# Designing a nanobody against an archaeal acetyltransferase

The target is ribosomal-protein-alanine N-acetyltransferase from Candidatus Bathyarchaeota archaeon.

Target sequence: MEAFGLPLSIRPFTREDLPRVSEIEVSIFPNPWPESFFTYNHEKAPDLFLVAVHEGRIVGYVVGEMREIMFSGVPHQFKMGHILNIAVDTGCRRMGVGTRLIDTIEDRFRERNASKVTLEVRESNSSARAFYQRRGYEEIGRVRAYYPDEDAVIMSKDL

Starting nanobody, numbered sequentially: EVQLVESGGGLVQPGGSLRLSCAASGRIPGIVETGWYRQAPGKGRELVAGISLYLGSTGYADSVKGRFTISRDNAKNTLYLQMNSLRPEDTAVYYCAFRSSTLYRGERPEPLYWGQGTLVTVSS

Modelled complex:
């Protein structure tokens, strides 16, 4: 494994980044997000849409939201962050890009007073599940048929 | 096309119990939250009890806490509401609701499915 020794910076997404973000999205996911979904999330919460830049080039991104639950009218309300999408360009995997994106968005959730962060992972994606477990996430539930062809595992971390 | 069907409503005396059930007529992918709402005559629909996978827990309205218990049978994919110590003010049409989250497909807002309702009447 090659150590990641070159500068890597994390910054908010800007509209000029959209073509490169979409390029990564299409290259990684069989069912990619449409561009309008990226622009919607940017407009909704610009501080929760981050890009990773290496040598002037975007090599990854993370998109989050403050999760609204259907039970907000119940007396016990909880603030939680939710990671909607995360991707690292295939040439930059295992170089710490994912870790930097996750650490940064967790800080942004803390700034919004979130007490936990959640995400979904394909049940079959053992490497992603192991990655998040090493980052302190725990598996807390399973969602049937979340993906067209398989279930999701819900993972959560206390902030 | 998918319908949630409530059952178990009826007429009961104050202090009595009822158990409501809710089953889907088909498959709802990506269910992350489930709950019961009620609507009394002339009033708005209000949340009674819910289960959220993101909370890892259940929640109850103050008016029913300690009297009602929500539960889910994953094997039967059925949502239940056990209602004990019923009062006349619990009289309402009760609806179940399921929230689906399949955001990876770009759906916004996340779908919320409703049942057609089952009437609970608490009177002497």
């Amino acid at each position: 494994m090659e150590a990641f020794g070159l500068p890597l910076s994390i910054r908010p997404f800007t509209r000029e980044d959209l073509p490169r973000v979409s390029e990564i999205e299409v290259s990684i996911f069989p069912n990619p997000w449409p561009e309008s979904f990226f622009t919607y999330n940017h407009e909704k919460a610009p501080d929760l849409f981050l890009v990773a830049v290496h040598e002037g080039r975007i090599v990854g991104y993370v998109v989050g939201e403050m999760r609204e639950i259907m039970f907000s009218g119940v007396p016990h309300q909880f603030k939680m962050g939710h990671i909607l999408n995360i991707a690292v360009d295939t040439g930059c995997r295992r170089m710490g890009v994912g870790t930097r994106l996750i650490d940064t968005i967790e800080d942004r959730f803390r700034e919004r007073n979130a007490s936990k962060v959640t995400l979904e992972v394909r049940e079959s994606n053992s490497s992603a599940r192991a990655f998040y477990q090493r980052r302190g996430y725990e598996e807390i539930g399973r969602v049937r048929a979340y993906y067209p062809d398989e279930d999701a595992v819900i993972m959560s971390k206390d902030l | 096309e998918v319908q949630l069907v409530e059952s178990g409503g009826g007429l009961v005396q104050p202090g009595g119990s009822l158990r409501l059930s809710c089953a889907a007529s088909g498959r709802i992918p990506g269910i992350v939250e489930t709950g019961w709402y009620r609507q009394a005559p002339g009033k708005g629909r209000e949340l009674v009890a819910g289960i959220s996978l993101y909370l890892g827990s259940t929640g109850y309205a103050d008016s029913v806490k300690g009297r009602f218990t929500i539960s889910r049978d994953n094997a039967k994919n059925t949502l239940y509401l056990q209602m004990n110590s019923l009062r006349p003010e619990d009289t309402a049409v009760y609806y179940c609701a399921f929230r689906s989250s399949t955001l990876y497909r770009g759906e916004r807002p996340e779908p919320l499915y409703w049942g057609q309702g089952t009437l609970v009447t608490v009177s002497s």

None of these binders has been made or tested, and every structure and binding effect described here is a prediction.

## Step 1: S101R

The binder's Ser101, in CDR3, only grazes the target's Tyr146. With arginine there, predicted binding is stronger, and this design becomes the running best.

Arg101 forms salt bridges with the target's Glu65 and Glu120, hydrogen-bonds to His82 and packs against Tyr146. Reaching these acids with a long, positive side chain likely outweighs any repulsion from the neighbouring target Arg67.

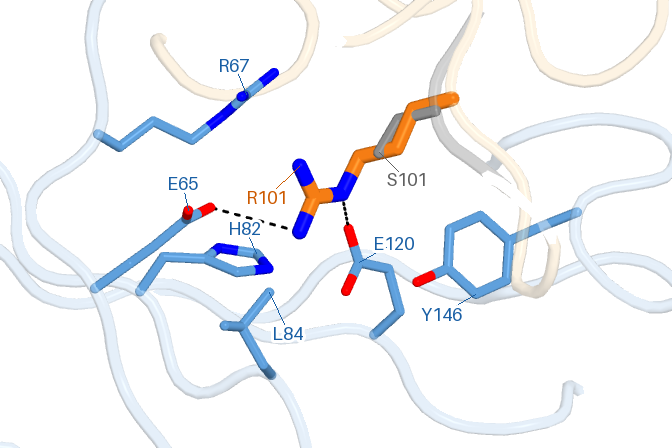
S101R near Glu65, His82 and Glu120, with the old side chain gray, the new one orange and target residues blue. Each close-up shows one of several predicted models, with close polar atoms joined by dashes; the discussion ignores those that don't recur across predictions.

## Step 2: L103H

Leu103 of CDR3 rests against the target's Asn31 and Tyr147 and shares a backbone hydrogen bond with Tyr146. Histidine leaves predicted affinity about the same, so leucine stays.

His103 keeps that bond, adds one to the Asn31 backbone and packs on both tyrosines. The cost of pulling water off a polar ring may offset these gains.

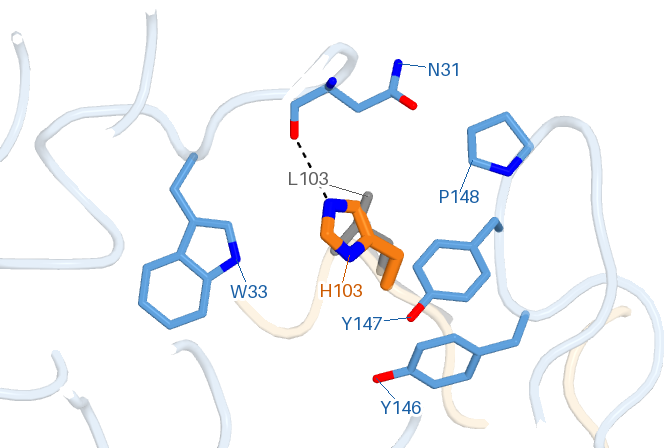
L103H beside the target's Asn31, Tyr146 and Tyr147.

## Step 3: L55F + L103S + E110P

Leu55 in CDR2 contacts the target's Ile69 and Phe71, Leu103 lies against Asn31 and Tyr147, and CDR3's Glu110 pairs with target Arg67. The replacements are predicted to destabilize the complex severely and are discarded.

No reliable binding arrangement emerges. Lost packing, a lost salt bridge or a stiffened CDR3 could each contribute.

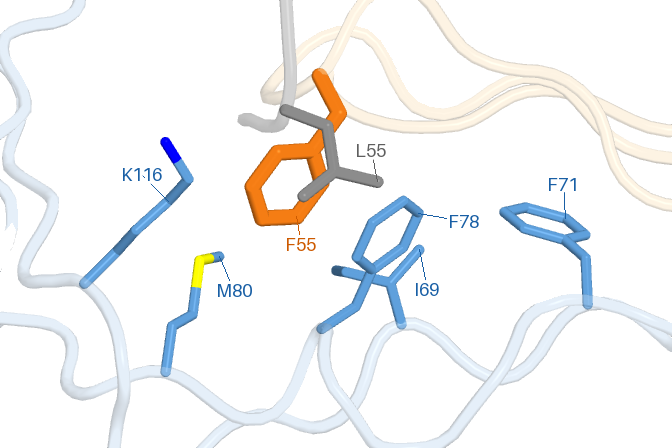
L55F with the target's Ile69, Phe71 and Phe78.

## Step 4: G50A + Y54S + G106S

The binder's Gly50 and Gly106 brush the target's Phe71 and Phe37, respectively. Tyr54 in CDR2 hydrogen-bonds to target Glu120 and nestles among Arg67, Met80, His82, Thr118 and Ile154. Predicted binding is far weaker, and the running best stands.

The binder cannot be placed with confidence. Serine is too small to fill the tyrosine's space, making Y54S the main suspect, although the glycines may also matter.

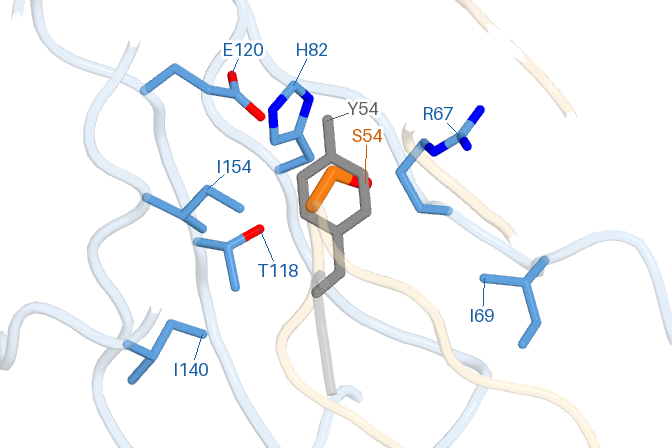
Y54S among the target's Arg67, His82, Glu120 and Ile154.

## Step 5: S52D + L55I + R101P

In CDR2, Ser52 touches the target's Phe71 and Leu55 touches Ile69 and Phe71, while Arg101 engages Glu65 and Glu120. The predicted effect is strongly negative, so nothing carries forward.

The model finds no convincing complex. Proline cannot supply arginine's salt bridges, and aspartate brings charge to a hydrophobic surface, so either could be responsible.

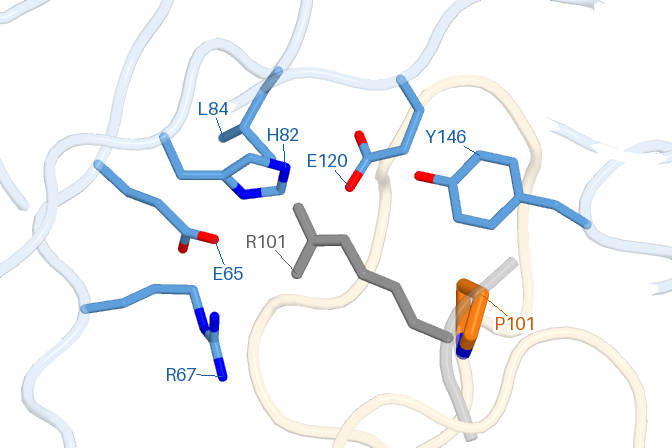
R101P near the target's Glu65, His82 and Glu120.

## Step 6: S52I + L55Y + L103P

Ser52 and Leu55 meet the target around Phe71, and Leu103 bonds to the Tyr146 backbone. Predicted affinity is much lower, and the set is rejected.

The binding geometry is uncertain. Larger side chains may crowd CDR2, and proline, lacking an amide hydrogen, may disrupt the backbone pairing.

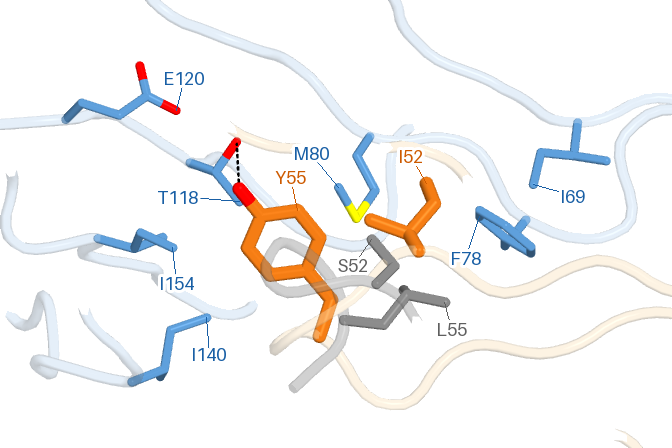
L55Y and S52I with the target's Ile69, Phe78 and Met80.

## Step 7: L55I

Leu55, against the target's Ile69 and Phe71, now changes alone. Predicted binding is essentially unchanged, and leucine is retained.

Ile55 packs on target Phe78 instead, apparently an even exchange of hydrophobic contacts. The loss in step 5 therefore probably involves its other replacements.

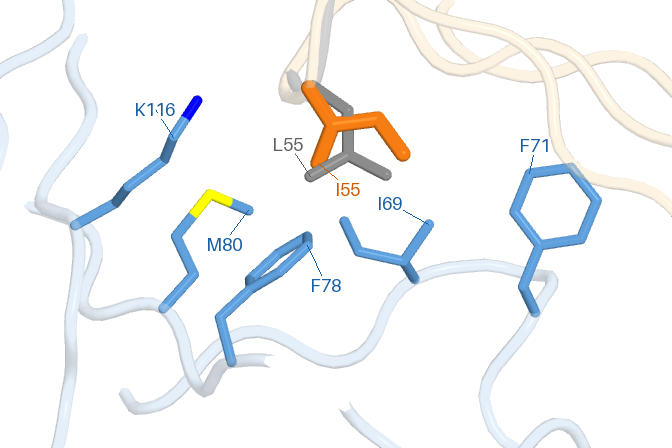
L55I near the target's Ile69, Phe71 and Phe78.

## Step 8: E107Y

CDR3's Glu107 lies along a target helix, hydrogen-bonding to Ser36 and touching Phe37 and Tyr40. Tyrosine has a neutral predicted effect and is not adopted.

Tyr107 retains only Phe37, and a few contacts elsewhere fall away. The contacts do not explain why these losses cost so little.

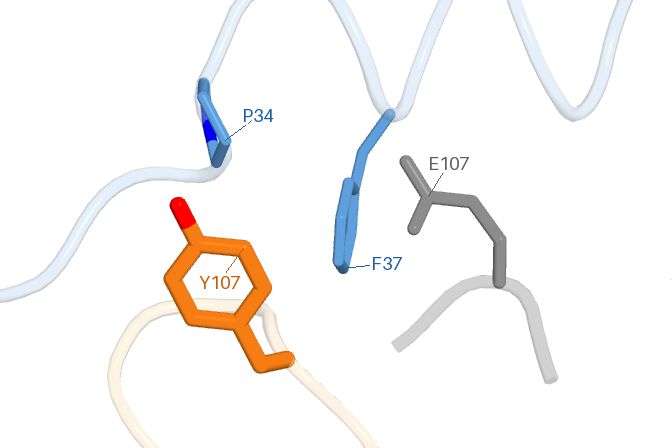
E107Y near the target's Pro34 and Phe37, with the old binder laid onto the new pose.

## Step 9: S52T + L103P + Y104M

Ser52 contacts the target's Phe71, and Leu103 pairs with the Tyr146 backbone. Its neighbour Tyr104 hydrogen-bonds to target Asn31 and leans on Pro148. Predicted binding is much weaker, leaving the running best in place.

No dependable complex is found. Both designs containing Pro103 fare badly, which suggests the backbone matters here, but both also alter Ser52.

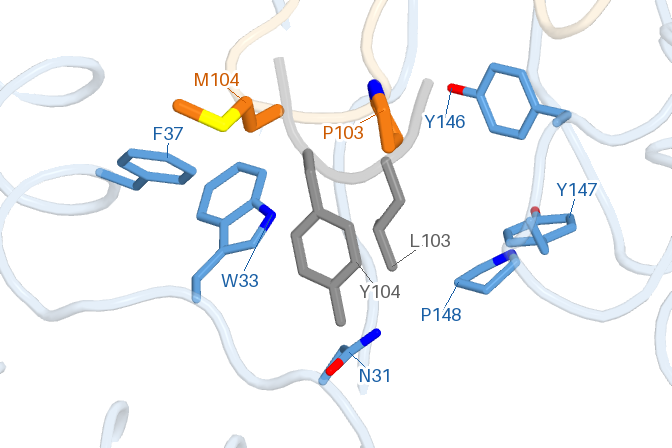
L103P and Y104M beside the target's Asn31, Tyr146 and Pro148.

## Step 10: G106H

Gly106 in CDR3 skims the target's Phe37. Predicted affinity holds level with histidine, so glycine remains.

His106 makes equally little contact, suggesting that this position sits at the interface's edge with room to spare.

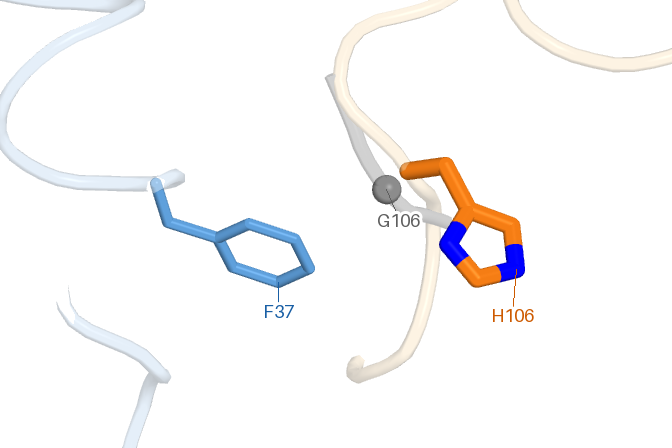
G106H near the target's Phe37.

## Step 11: I51N + L103H + E107I

Ile51 in CDR2 scarcely reaches the target's Phe71. Leu103 sits against Asn31 and Tyr147, and Glu107 against Ser36, Phe37 and Tyr40. Together the replacements are predicted to stabilize the complex, giving a new running best.

Asn51 remains peripheral, His103 repeats its step 2 contacts, and Ile107 packs on Phe37 and Tyr40, aromatic rings that plausibly suit a nonpolar partner. The binder's Glu33 and Tyr37 also shift from target Met70 to Phe71. L103H alone was neutral, and no single replacement can claim the gain.

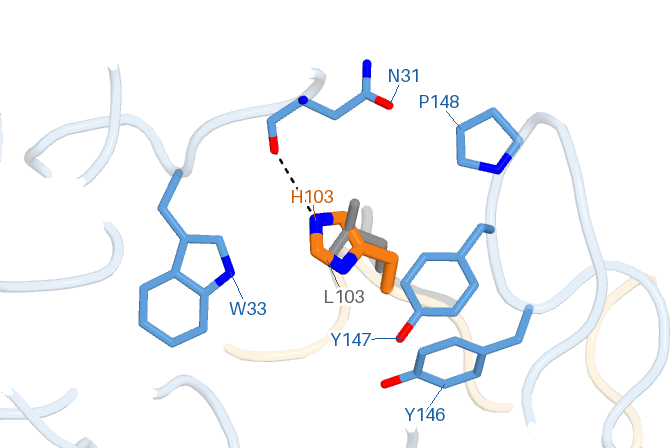
L103H with the target's Asn31, Tyr146 and Tyr147.

## Step 12: G59A

CDR2's Gly59 lightly touches the target's Ser72 and Gly73. Alanine makes no appreciable difference to predicted binding and is set aside.

Ala59 just reaches Phe71, probably burying too little surface to matter.

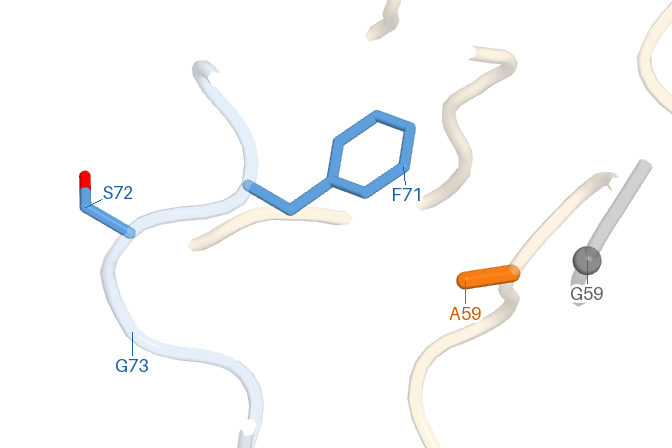
G59A near the target's Phe71, Ser72 and Gly73.

## Step 13: I31G + T34S + G106S

The binder's Ile31 and Thr34, in CDR1, graze the target's Val143 and Phe71, respectively, while Gly106 has no lasting contact. Predicted affinity is far lower, and all are dropped.

The new residues make little or no contact, yet Arg101 loses its salt bridge to target Glu65, and Leu53 and Tyr54 lose some packing. The replaced residues may support the loop shapes that position these side chains.

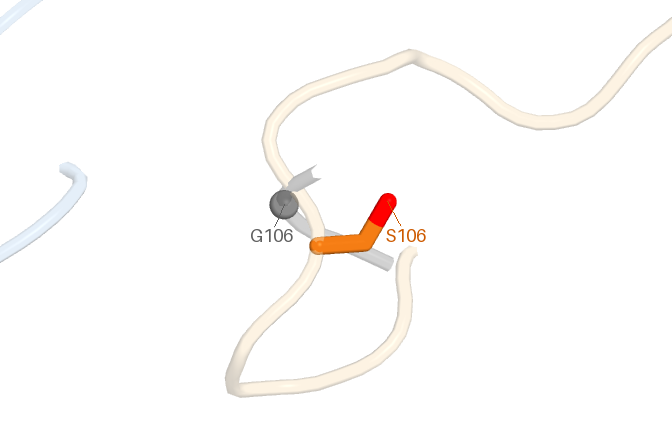
G106S, with the old binder laid onto the new pose and no target residue close enough to draw.

## Step 14: L112R

Leu112, late in CDR3, rests on the target's Phe71. With arginine, predicted binding is comparable, and the running best is kept.

Arg112 finds no stable partner, and the binder's Glu33 and Tyr37 lose Phe71 while Ser52 regains it. The packing around this ring seems able to rearrange at little cost.

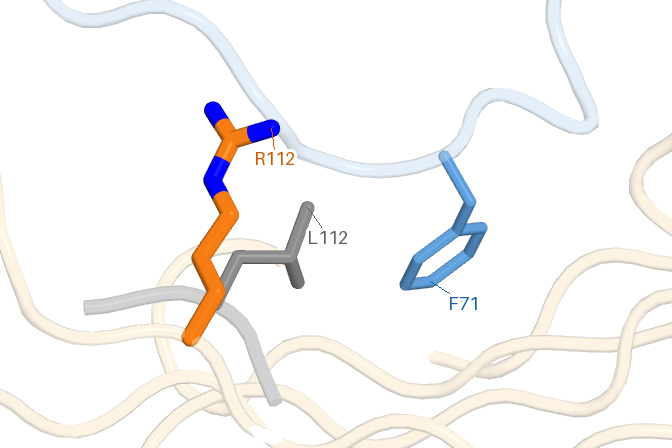
L112R beside the target's Phe71.

## Step 15: T34M + S52L + Y104S

Thr34 and Ser52 now only brush the target's Phe71 and Ile69, respectively, and Tyr104 packs on Phe37. The predicted effect is negative, so the set is not kept.

Leu52 gains Ile69 and Phe71, but Met34 has no consistent contact and Ser104 hardly reaches Phe37. Lost aromatic packing, along with contacts lost elsewhere, may outweigh the leucine's contribution.

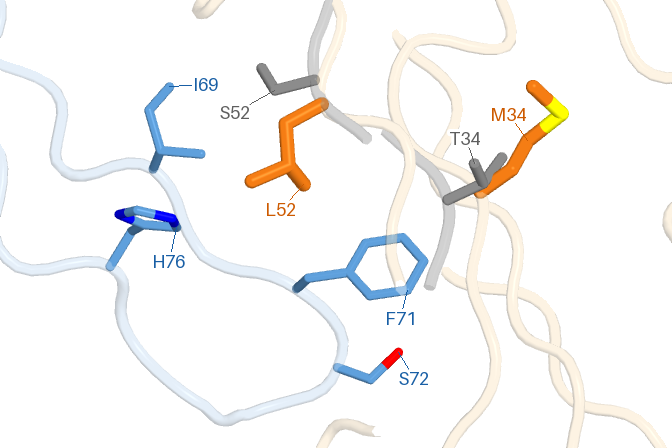
S52L and T34M near the target's Ile69, Phe71 and Ser72.

## Step 16: N51I + L53Y + R105H

Asn51 grazes the target's Phe71, CDR2's Leu53 fits against Val143 and Ile154, and CDR3's Arg105 has no regular partner. This combination is predicted to destabilize the complex greatly and is abandoned.

Ile51 and His105 stay marginal, while Tyr53 only skims the surface leucine packed against. Arg101 also loses its bonds to target His82 and Glu120. The bulky ring may push the binder out of position, though it is not tried alone.

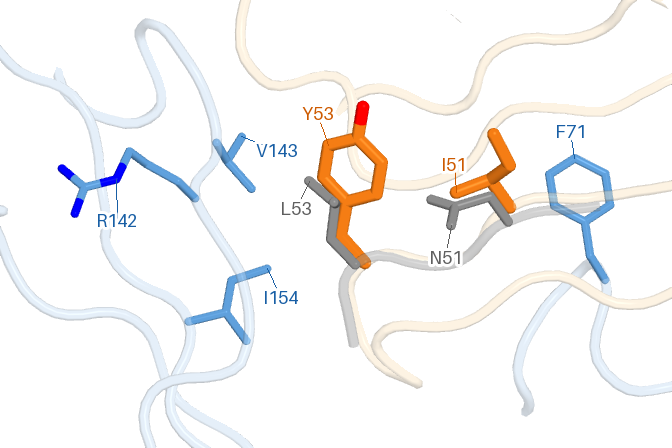
L53Y and N51I with the target's Phe71, Val143 and Ile154.

## Step 17: R101T + H103I + I107S

Arg101 bridges the target's Glu65 and Glu120, His103 bonds to the Asn31 and Tyr146 backbones, and Ile107 covers Phe37 and Tyr40. Predicted binding is weaker, so the running best stays.

Thr101 keeps only Tyr146, Ile103 loses the Asn31 bond, and Ser107 loses Phe37. Given step 1, the missing salt bridges are a likely contributor.

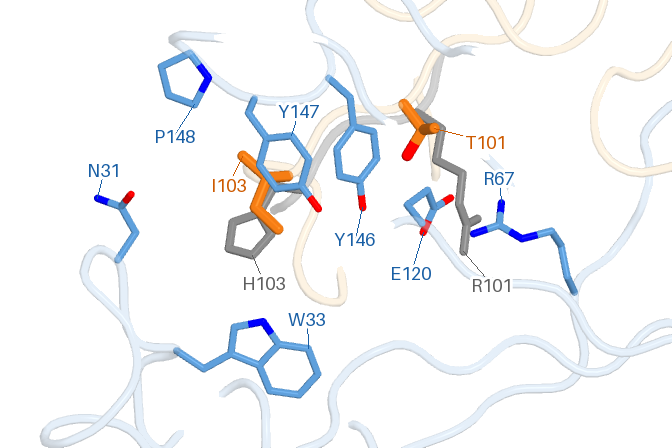
R101T and H103I near the target's Asn31, Glu120 and Tyr146.

## What this target wants from a binder

The best design comes from step 11 and carries I51N + S101R + L103H + E107I. Its predicted binding is far stronger than the starting design's, with moderate confidence in the modelled interface.

Final sequence: EVQLVESGGGLVQPGGSLRLSCAASGRIPGIVETGWYRQAPGKGRELVAGNSLYLGSTGYADSVKGRFTISRDNAKNTLYLQMNSLRPEDTAVYYCAFRSRTHYRGIRPEPLYWGQGTLVTVSS

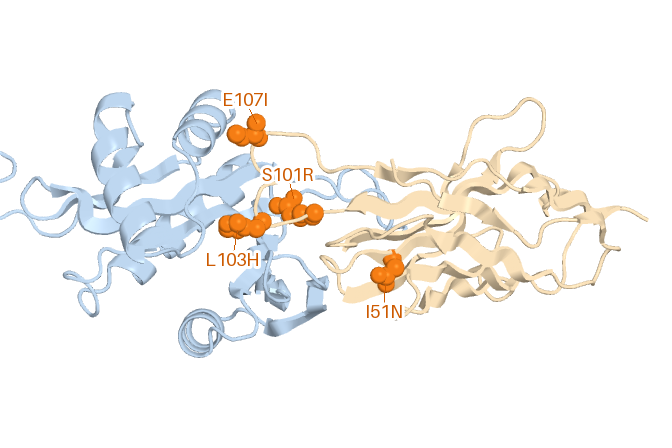
The final complex, with the target pale blue, the binder pale orange and side chains that differ from the start as orange spheres.

Most clearly, the predictions favor arginine at binder position 101, reaching the target's Glu65, Glu120 and His82. On less direct evidence, they favor Tyr54 beside target Glu120 and a compact hydrophobic residue at 53 against Val143 and Ile154.

Leucine or isoleucine serves at 55, and leucine or histidine at 103, where the backbone pairs with target Tyr146. The best design meets the target's Phe37 and Tyr40 with Ile107, supported by Tyr104 on Phe37, and surrounds Phe71 with framework and CDR residues. Positions 59, 106 and 112 each tolerate a replacement without predicted gain.

The predictions disfavor designs with proline at 101 or 103, aromatic rings at 53 or 55, serine at 54, or trimmed CDR1 side chains. Each of these appears only alongside other replacements, so they are cautions about combinations and leave individual effects unsettled.